# Mutating a minibinder against a Pseudonocardiaceae lipoprotein

A tryptophan, set in a strand among other aromatic residues, was the most distinctive feature of the site studied here. The target was a lipoprotein from Pseudonocardiaceae, possibly a single domain of it, and the binder was a 72-residue minibinder. All structures and outcomes came from computational prediction, and real binding may differ.

Target sequence: MAATVALVLAGAPAATAAPESVTKELHIEYGASVFHGTVTFSNRTVTIDGTLHAVGCRFIWGDSYAKSNYLGSGSSKQHCNKNHPIHVPVPADVAGGATLLKVFLDAPGAGQGHTEKWVYRDF

Starting binder: QYNARLDPKGKPITVARGDDGTPTPNLRVSYKDKDSLLKIAKEMFGADSFSDISQEQLIELAKKVLELKKQN

A model of the two together, with the target as the first chain:
Amino acid sequence: MAATVALVLAGAPAATAAPESVTKELHIEYGASVFHGTVTFSNRTVTIDGTLHAVGCRFIWGDSYAKSNYLGSGSSKQHCNKNHPIHVPVPADVAGGATLLKVFLDAPGAGQGHTEKWVYRDF
Amino acid sequence: QYNARLDPKGKPITVARGDDGTPTPNLRVSYKDKDSLLKIAKEMFGADSFSDISQEQLIELAKKVLELKKQN
């Protein structure tokens, strides 16, 4: 009688895939102007959604990064003295997308002020 | 359609398309230094500092910088 030893390779469970997207809260104030909304890190895009309360003229700008590598920028239109919905897609066209979005609530003009916030996908 | 942003230190100037709902590639350009950018702005608009440059002028400055980089 020949004994047959079957070698059973038990595979480890597959690692849980990262979420398809990650959404973070965002609040920015610049003077009397306020932005409330979210930043959503998706595959190859980061999106700013929310509402801008503009006192004076303001816009929302985003710069995306994979770690320290700049990927792309997006901007809203300028809004003055109103509450306006904001939807700003920011390119992040690399595998895995961005890990950081730098968001600006800007006054228009080259030397004009802003408030800057950094939004991390994983923190 | 286009919006522009000058880094506060004046190294990169960035152009982004402001089309809602569609990501677009940006144009980010480092042009020499802040003083060289201001010299171009003085020639174009008579500006003595970046605080004198409107948003519309900043967009035109960005377009000029892109043109100058193509010549090299």
């Amino acid at each position: 009688m020949a004994a047959t030893v079957a070698l059973v390779l038990a595979g480890a469970p597959a690692a849980t895939a990262a979420p398809e997207s990650v959404t973070k809260e965002l609040h920015i104030e610049y003077g009397a102007s306020v932005f409330h909304g979210t930043v959503t890190f998706s595959n190859r895009t980061v999106t700013i959604d929310g509402t801008l309360h503009a006192v004076g003229c303001r816009f929302i700008w985003g710069d995306s990064y994979a770690k320290s590598n700049y990927l792309g920028s997006g901007s809203s239109k300028q809004h003055c003295n109103k509450n306006h919905p904001i939807h700003v897609p920011v390119p992040a066209d690399v595998a895995g997308g961005a890990t950081l979005l730098k968001v600006f609530l800007d006054a228009p003009g080259a030397g004009q002020g802003h408030t800057e916030k950094w939004v991390y996908r994983d923190f | 359609q286009y919006n522009a942003r000058l880094d506060p230190k004046g190294k990169p100037i960035t152009v982004a398309r402001g089309d809602d709902g569609t990501p677009t590639p940006n144009l980010r350009v480092s042009y020499k230094d802040k003083d060289s950018l201001l010299k171009i702005a003085k020639e174009m608009f008579g500006a003595d500092s970046f605080s004198d440059i409107s948003q519309e002028q900043l967009i035109e400055l960005a377009k000029k910088v892109l043109e100058l980089k193509k010549q090299n």

In the starting model, the binder's Asn3, Arg5, Thr14 and Ala16 gathered around that tryptophan, the target's Trp61. The binder's Asn26 and Arg28 met the target's Tyr70, while Phe50, Ile53, Gln55 and Leu58 lay against the target loop running from Pro108 to Gly111. Each candidate was made from, and compared with, the best sequence up to that point, termed the working design.

## Pro8Gly

Pro8Gly amounted to a large loss for predicted binding and was discarded. The binder's Pro8, in a loop, had only grazed the target's His114, yet with glycine no reliable complex emerged. Proline restricts the backbone where glycine frees it, so its value may have lain in shaping the loop.

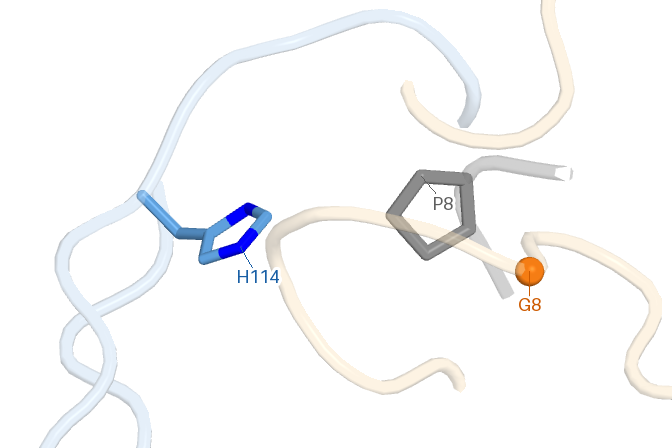
Pro8Gly overlaid on the earlier pose near target His114, with the old side chain gray, the new one orange and target residues blue. Throughout, dashed lines are the polar contacts of just the one model drawn; some don't hold up in repeat predictions, and the text doesn't count them.

## Asp20Glu

Carrying Asp20Glu, the binder was predicted to bind better, and this became the working design. In its loop, Asp20 had scarcely reached the target's His87. Glu20 rested against His87 and Ser76 and hydrogen-bonded to the backbone of Lys77, suggesting that the extra methylene supplied useful reach. The binder's Asn3 also gained hydrogen bonds to the target's Gln78 and Ser76 backbone, although Ala16 and Gln55 lost some packing.

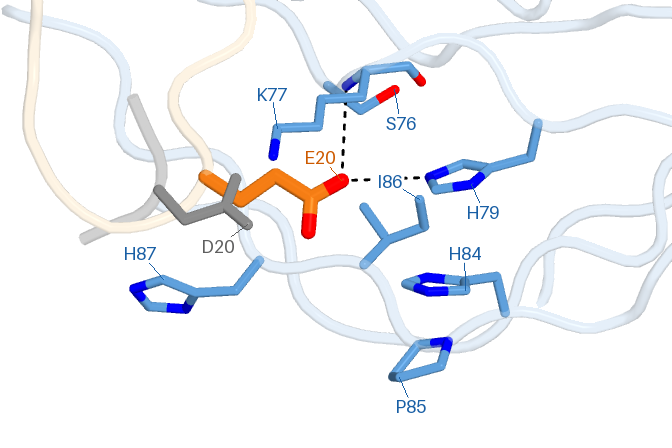
Asp20Glu with target Ser76, Lys77 and His87.

## Ala16Gly + Glu20Ser

The candidate bearing Ala16Gly + Glu20Ser fell far short of the working design in predicted binding and was dropped. Losing the methyl group of strand residue Ala16 removed its packing on the target's Trp61 and Gly74. The short Ser20 merely brushed His87 and Pro89, without the hydrogen bond to Lys77. Either truncation could have been responsible.

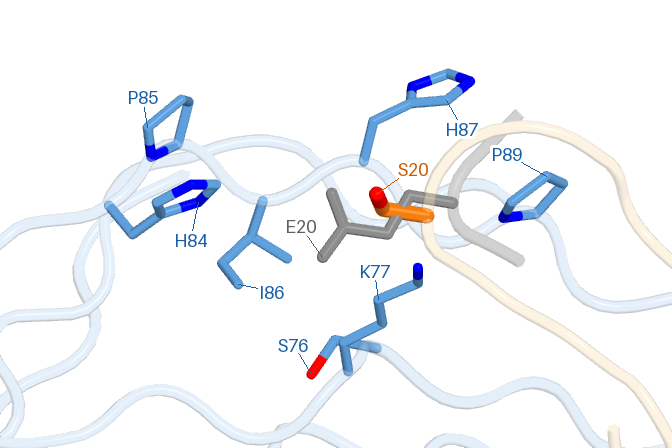
Glu20Ser with target Ser76, Lys77, His87 and Pro89.

## Glu20Asp + Lys63Glu

With Glu20Asp + Lys63Glu, the modelled hold on the target loosened greatly, and neither was kept. Shortened again, the binder's residue 20 made only glancing contact with the target's Lys77, and a new salt bridge from binder Arg28 to target Asp63 did not compensate. The binder's residue 63, in the second helix, had no steady contact in either form, though its charge reversal may have contributed.

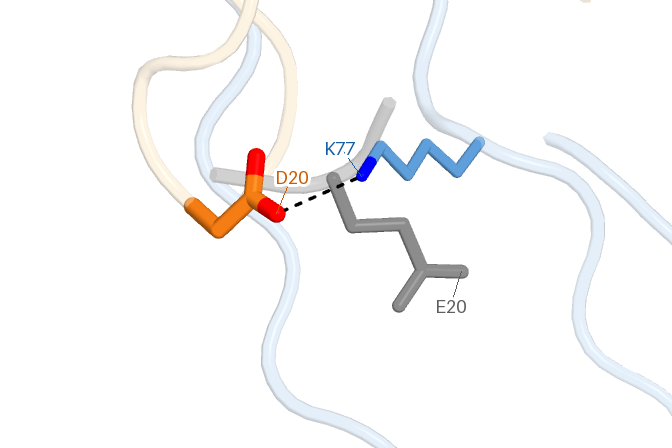
Glu20Asp near target Lys77, with the old binder overlaid on the new pose.

## Arg17Leu + Leu58Met

Arg17Leu + Leu58Met sharply decreased the predicted affinity and was rejected. The binder's Arg17, on the second strand, had lightly touched the target's Ser75, and Leu58, in the second helix, had packed against Ala110. The candidate could not be placed with confidence, so the cost of losing a charge could not be separated from that of a more flexible hydrophobic side chain.

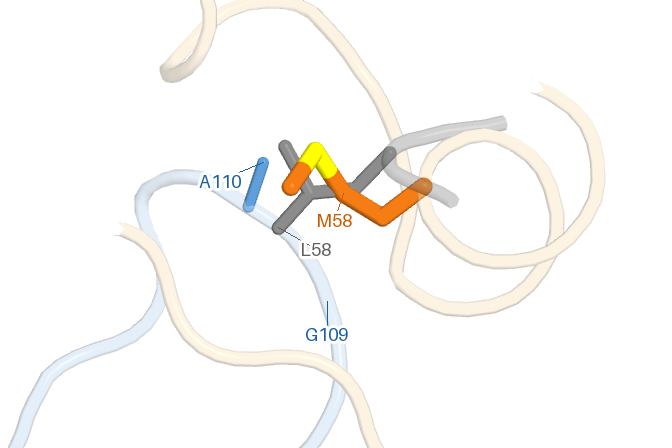
Leu58Met with target Gly109 and Ala110.

## Arg5Phe

With Arg5Phe, the binder was expected to grip the target far worse, and the arginine stayed. From the binder's first strand, Arg5 had lain across the target's Trp61 and Phe104 and formed a salt bridge with Asp106. Phenylalanine gave no dependable pose. A ring might seem suited to such aromatic neighbours, but it probably could not replace a long side chain that both packed and carried a positive charge.

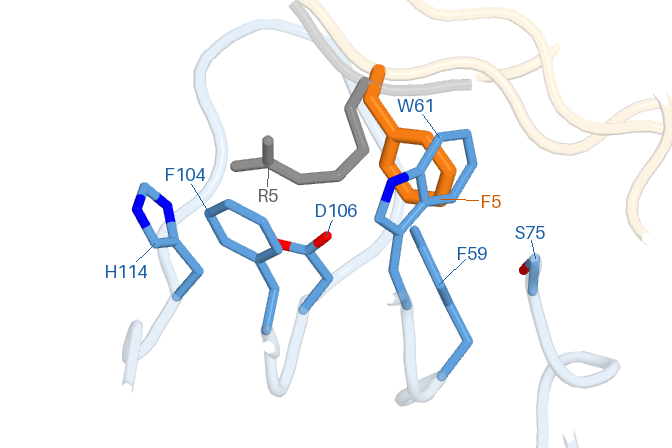
Arg5Phe overlaid on the earlier pose, with target Trp61, Phe104 and Asp106.

## Ser51Glu + Ile53Val

Ser51Glu + Ile53Val represented a gain for predicted binding, and both entered the working design. The binder's Ser51 had only skirted the target's Gly111 and Gln112, whereas Glu51 packed on Gly111 and hydrogen-bonded to Gln112 through its own backbone. In the same loop, the smaller Val53 preserved isoleucine's packing and backbone hydrogen bond with the target's Ala110. The new contacts arose at position 51, but neither mutation was tested alone.

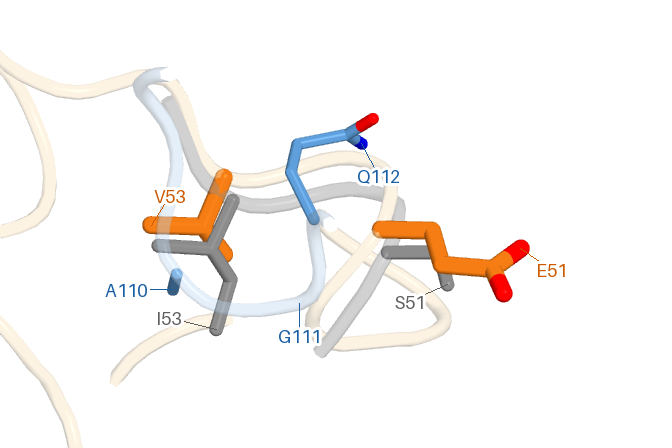
Ser51Glu + Ile53Val with target Ala110, Gly111 and Gln112.

## Pro8Phe + Glu20Arg

Carrying Pro8Phe + Glu20Arg, the binder was predicted to bind much more weakly, and it was set aside. No convincing pose was found. The pair removed the loop proline near the target's His114 and reversed the charge of Glu20, which by then packed only on His87. Lost rigidity or repulsion from the target's nearby Lys77 were both plausible causes.

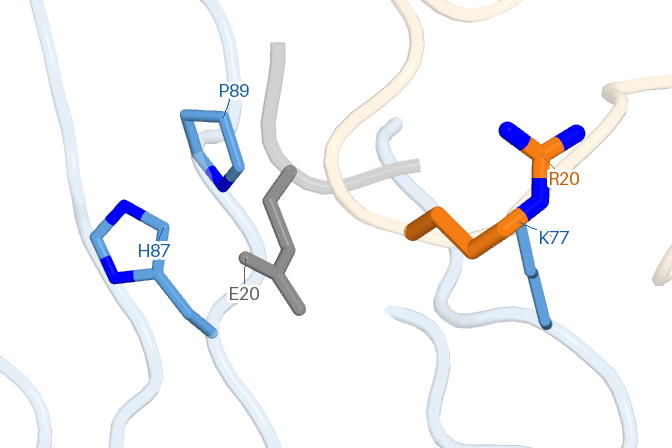
Glu20Arg overlaid on the earlier pose, with target Lys77, His87 and Pro89.

## Arg28Val + Glu51Arg

The Arg28Val + Glu51Arg candidate greatly underperformed the working design in predicted binding and was not retained. Val28, on the binder's third strand, still packed against the target's Tyr70, but Arg51 kept only faint contact with Gly111 and Gln112. The binder's Asn3 and Asn26 also lost hydrogen bonds, suggesting a wider disturbance that new contacts elsewhere did not offset.

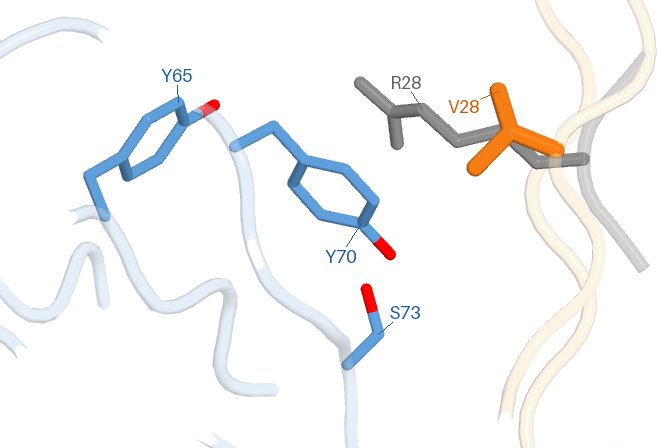
Arg28Val with target Tyr65, Tyr70 and Ser73.

## Asn26Ser

With Asn26Ser, the computed hold on the target was essentially unchanged, and the working design kept asparagine. Serine at this binder loop position maintained the hydrogen bond to the target's Tyr70 but gave up packing on Ser73 and a hydrogen bond to its backbone. Those Ser73 contacts therefore appeared dispensable.

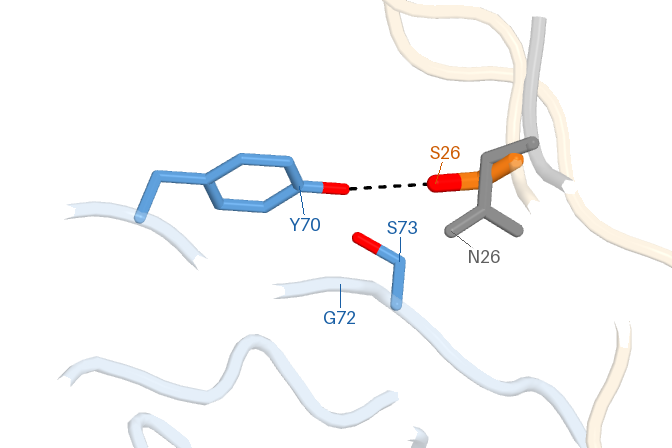
Asn26Ser with target Tyr70, Gly72 and Ser73.

## Asn3Asp + Ala4Val

Asn3Asp + Ala4Val steeply lowered the predicted affinity and was discarded. On the binder's first strand, Asn3 had packed on the target's Phe59 and Trp61 and hydrogen-bonded to Ser75, Gln78 and the Ser76 backbone, while Ala4 had just grazed the two rings. No trustworthy pose remained. Aspartate would replace a hydrogen-bond donor with a charge beside aromatic surface, although the bulkier valine could also have interfered.

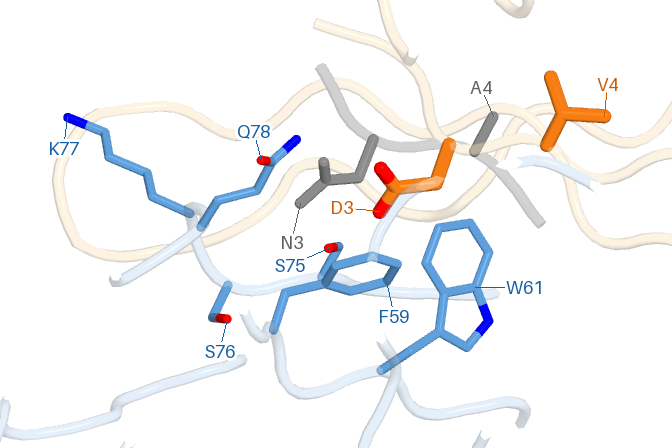
Asn3Asp + Ala4Val overlaid on the earlier pose, with target Phe59, Trp61, Ser75 and Gln78.

## Lys34Arg

With Lys34Arg, the binder was expected to grip the target less well, so lysine stayed. Neither side chain made steady target contact from the binder's first helix, and binder Pro23 even gained packing on target Val90. The contacts did not explain the decline.

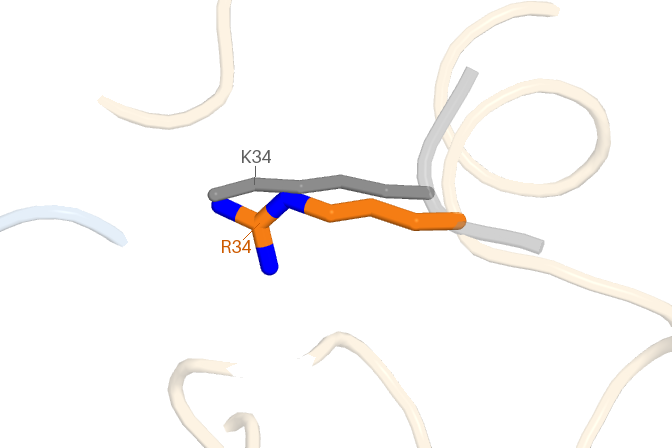
Lys34Arg, with no target residue close enough to be drawn.

## Phe50Leu

Phe50Leu counted as a loss for predicted binding and was dropped. In the binder's loop, Phe50 had packed on the target's Ala110 and formed a backbone-to-backbone hydrogen bond with Gly111. Leucine hardly touched either, and neighbouring Glu51 lost its bond to the target's Gln112. The broad ring may have positioned this stretch of backbone for hydrogen bonding.

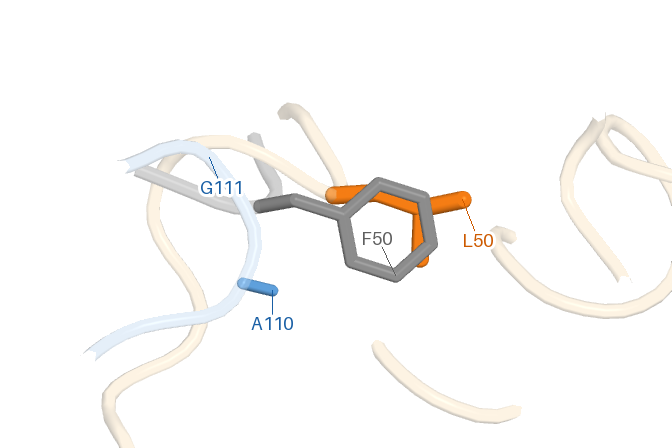
Phe50Leu with target Ala110 and Gly111.

## Arg5Lys + Thr14His

Carrying Arg5Lys + Thr14His, the binder was predicted to bind far worse, and both were rejected. Lys5 retained the salt bridge to the target's Asp106 and packing on Trp61 and Phe104, exchanging contact with Phe59 for a hydrogen bond to His114. On the second strand, His14 kept threonine's contact with Trp61 and also reached the target's Tyr70 and Asp63. However, the binder's Asn3 lost its contacts with Phe59, Ser76 and Gln78, which may have outweighed these additions.

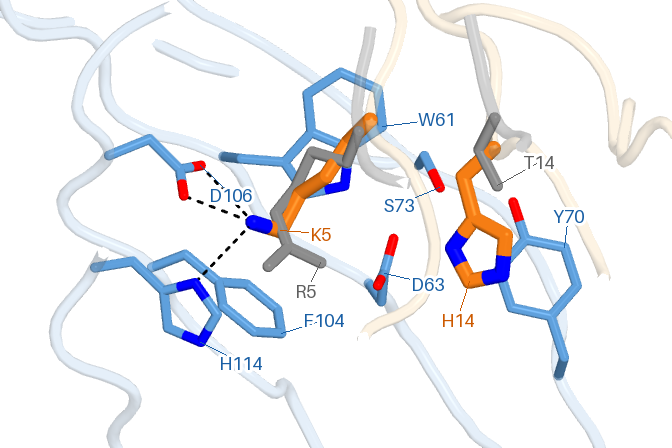
Arg5Lys + Thr14His with target Trp61, Asp63, Tyr70, Phe104 and Asp106.

## Arg5Tyr + Glu51Asn

The Arg5Tyr + Glu51Asn candidate trailed the working design badly in predicted binding and was set aside. Its position on the target was unresolved. Like phenylalanine, tyrosine at binder position 5 had no positive charge to offer the target's Asp106, and the effect of Asn51, replacing a contact with Gly111 and Gln112, could not be distinguished.

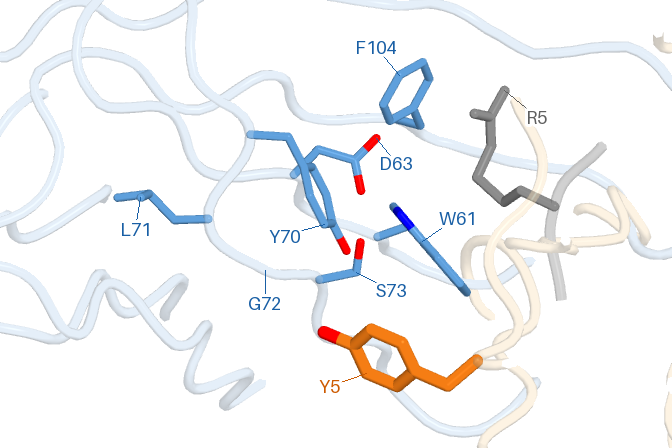
Arg5Tyr overlaid on the earlier pose, with target Trp61, Asp63, Tyr70 and Phe104.

## Arg5Ile + Ala16Arg

With Arg5Ile + Ala16Arg, the modelled hold weakened drastically, and neither was carried forward. No credible pose was obtained. Isoleucine could not pair with the target's Asp106, and arginine may have been too large for the space that the binder's Ala16 had filled against Trp61 and Gly74.

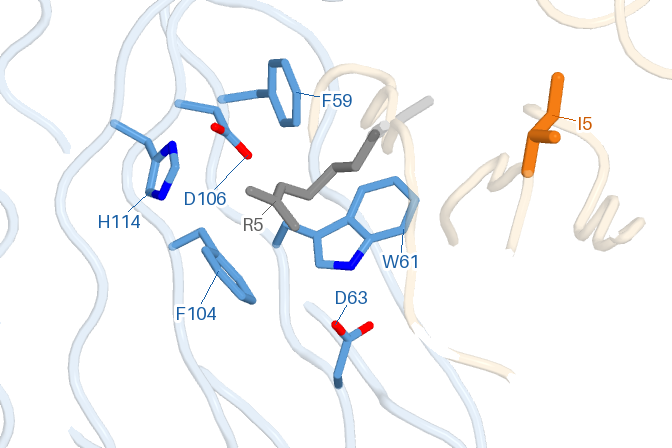
Arg5Ile overlaid on the earlier pose, with target Phe59, Trp61, Phe104 and Asp106.

## Glu51Tyr + Leu58Lys

Glu51Tyr + Leu58Lys decreased the predicted affinity and was not adopted. The binder's Tyr51 packed on the target's Gly111 and Gln112 and hydrogen-bonded to the Gly111 backbone. Meanwhile, Lys58 lost leucine's contact with Ala110, and binder Phe50 released both Ala110 and Gly111. Despite new contacts from binder Ser54 and Gln55, the rearrangement seemed to cost hydrophobic cover around Ala110.

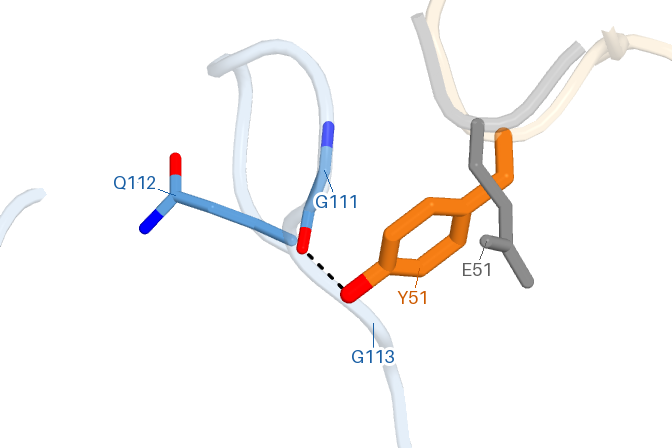
Glu51Tyr with target Gly111, Gln112 and Gly113, the old binder overlaid on the new pose.

## Gly18Ala + Thr24Gly

With Gly18Ala + Thr24Gly, the binder was expected to grip the target better, and it became the working design. Gly18 had only skimmed the target's Ser75 to Lys77, whereas alanine packed on Lys77. The binder's Ala16 regained contact with Ser73, while Glu51 lost its packing on Gly111. Binder position 24 made no steady contact either way. The added methyl group may have helped, as may altered flexibility at these two loop positions.

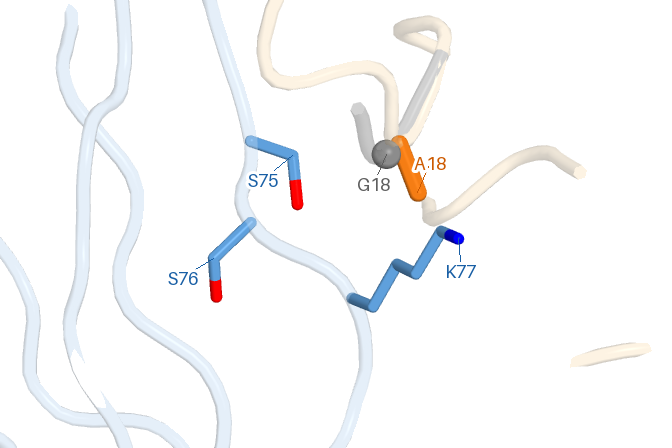
Gly18Ala with target Ser75, Ser76 and Lys77.

## Pro12Thr

Pro12Thr was a setback for predicted binding and was discarded. Neither residue at this binder loop position engaged the target steadily, so the contacts offered no explanation. Proline may have helped to preorganise the loop.

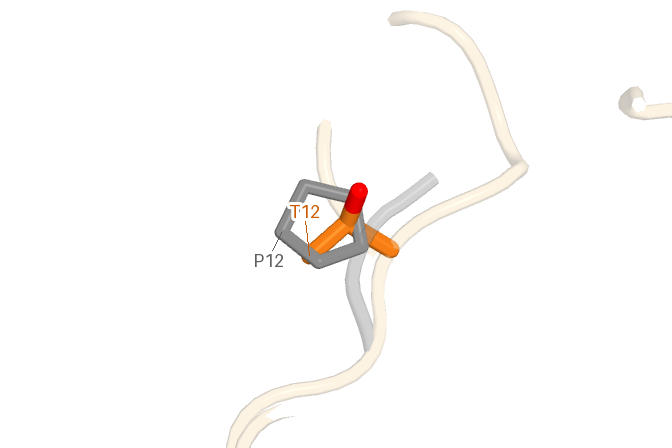
Pro12Thr, with no target residue near enough to be drawn.

## The resulting design

The best design combined Gly18Ala + Asp20Glu + Thr24Gly + Ser51Glu + Ile53Val. It was predicted to bind far better than the starting binder, with a confidently modelled interface.

Final binder: QYNARLDPKGKPITVARADEGTPGPNLRVSYKDKDSLLKIAKEMFGADSFEDVSQEQLIELAKKVLELKKQN

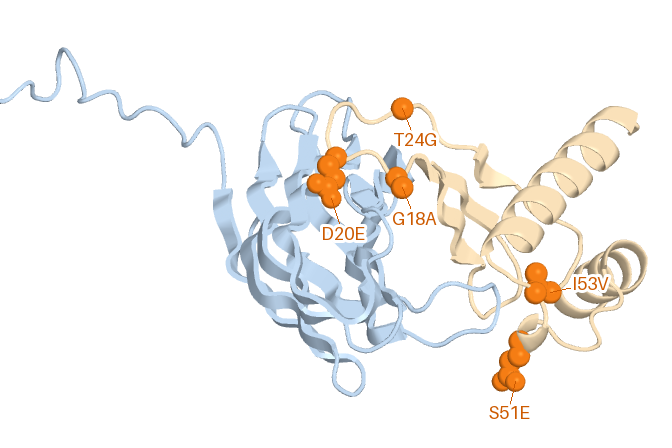
The final complex, with the target pale blue, the binder pale orange and side chains that differ from the start as orange spheres.

## What the predictions favoured

Around the target's Trp61, the predictions favoured arginine at binder position 5, spanning the aromatic surface to reach Asp106, together with a neutral, hydrogen-bonding Asn3 and a small Ala16. Every candidate altering these residues fared far worse, though only Arg5Phe was tested alone.

At the target's Ala110 to Gln112 loop, they favoured hydrophobic packing from Phe50, Val53 and Leu58, with backbone hydrogen bonds from positions 50, 51 and 53. Glutamate was present at 51 in the best design, but its contribution was never isolated. Near the target's Lys77 and His87, the longer Glu20 was preferred to aspartate, and Ala18 added packing. Against Tyr70, either asparagine or serine served at binder position 26.

The predictions argued against removing the charge at binder position 5, shrinking Glu20 or Phe50, and replacing Pro8, Pro12 or Lys34 merely because they made little contact with the target.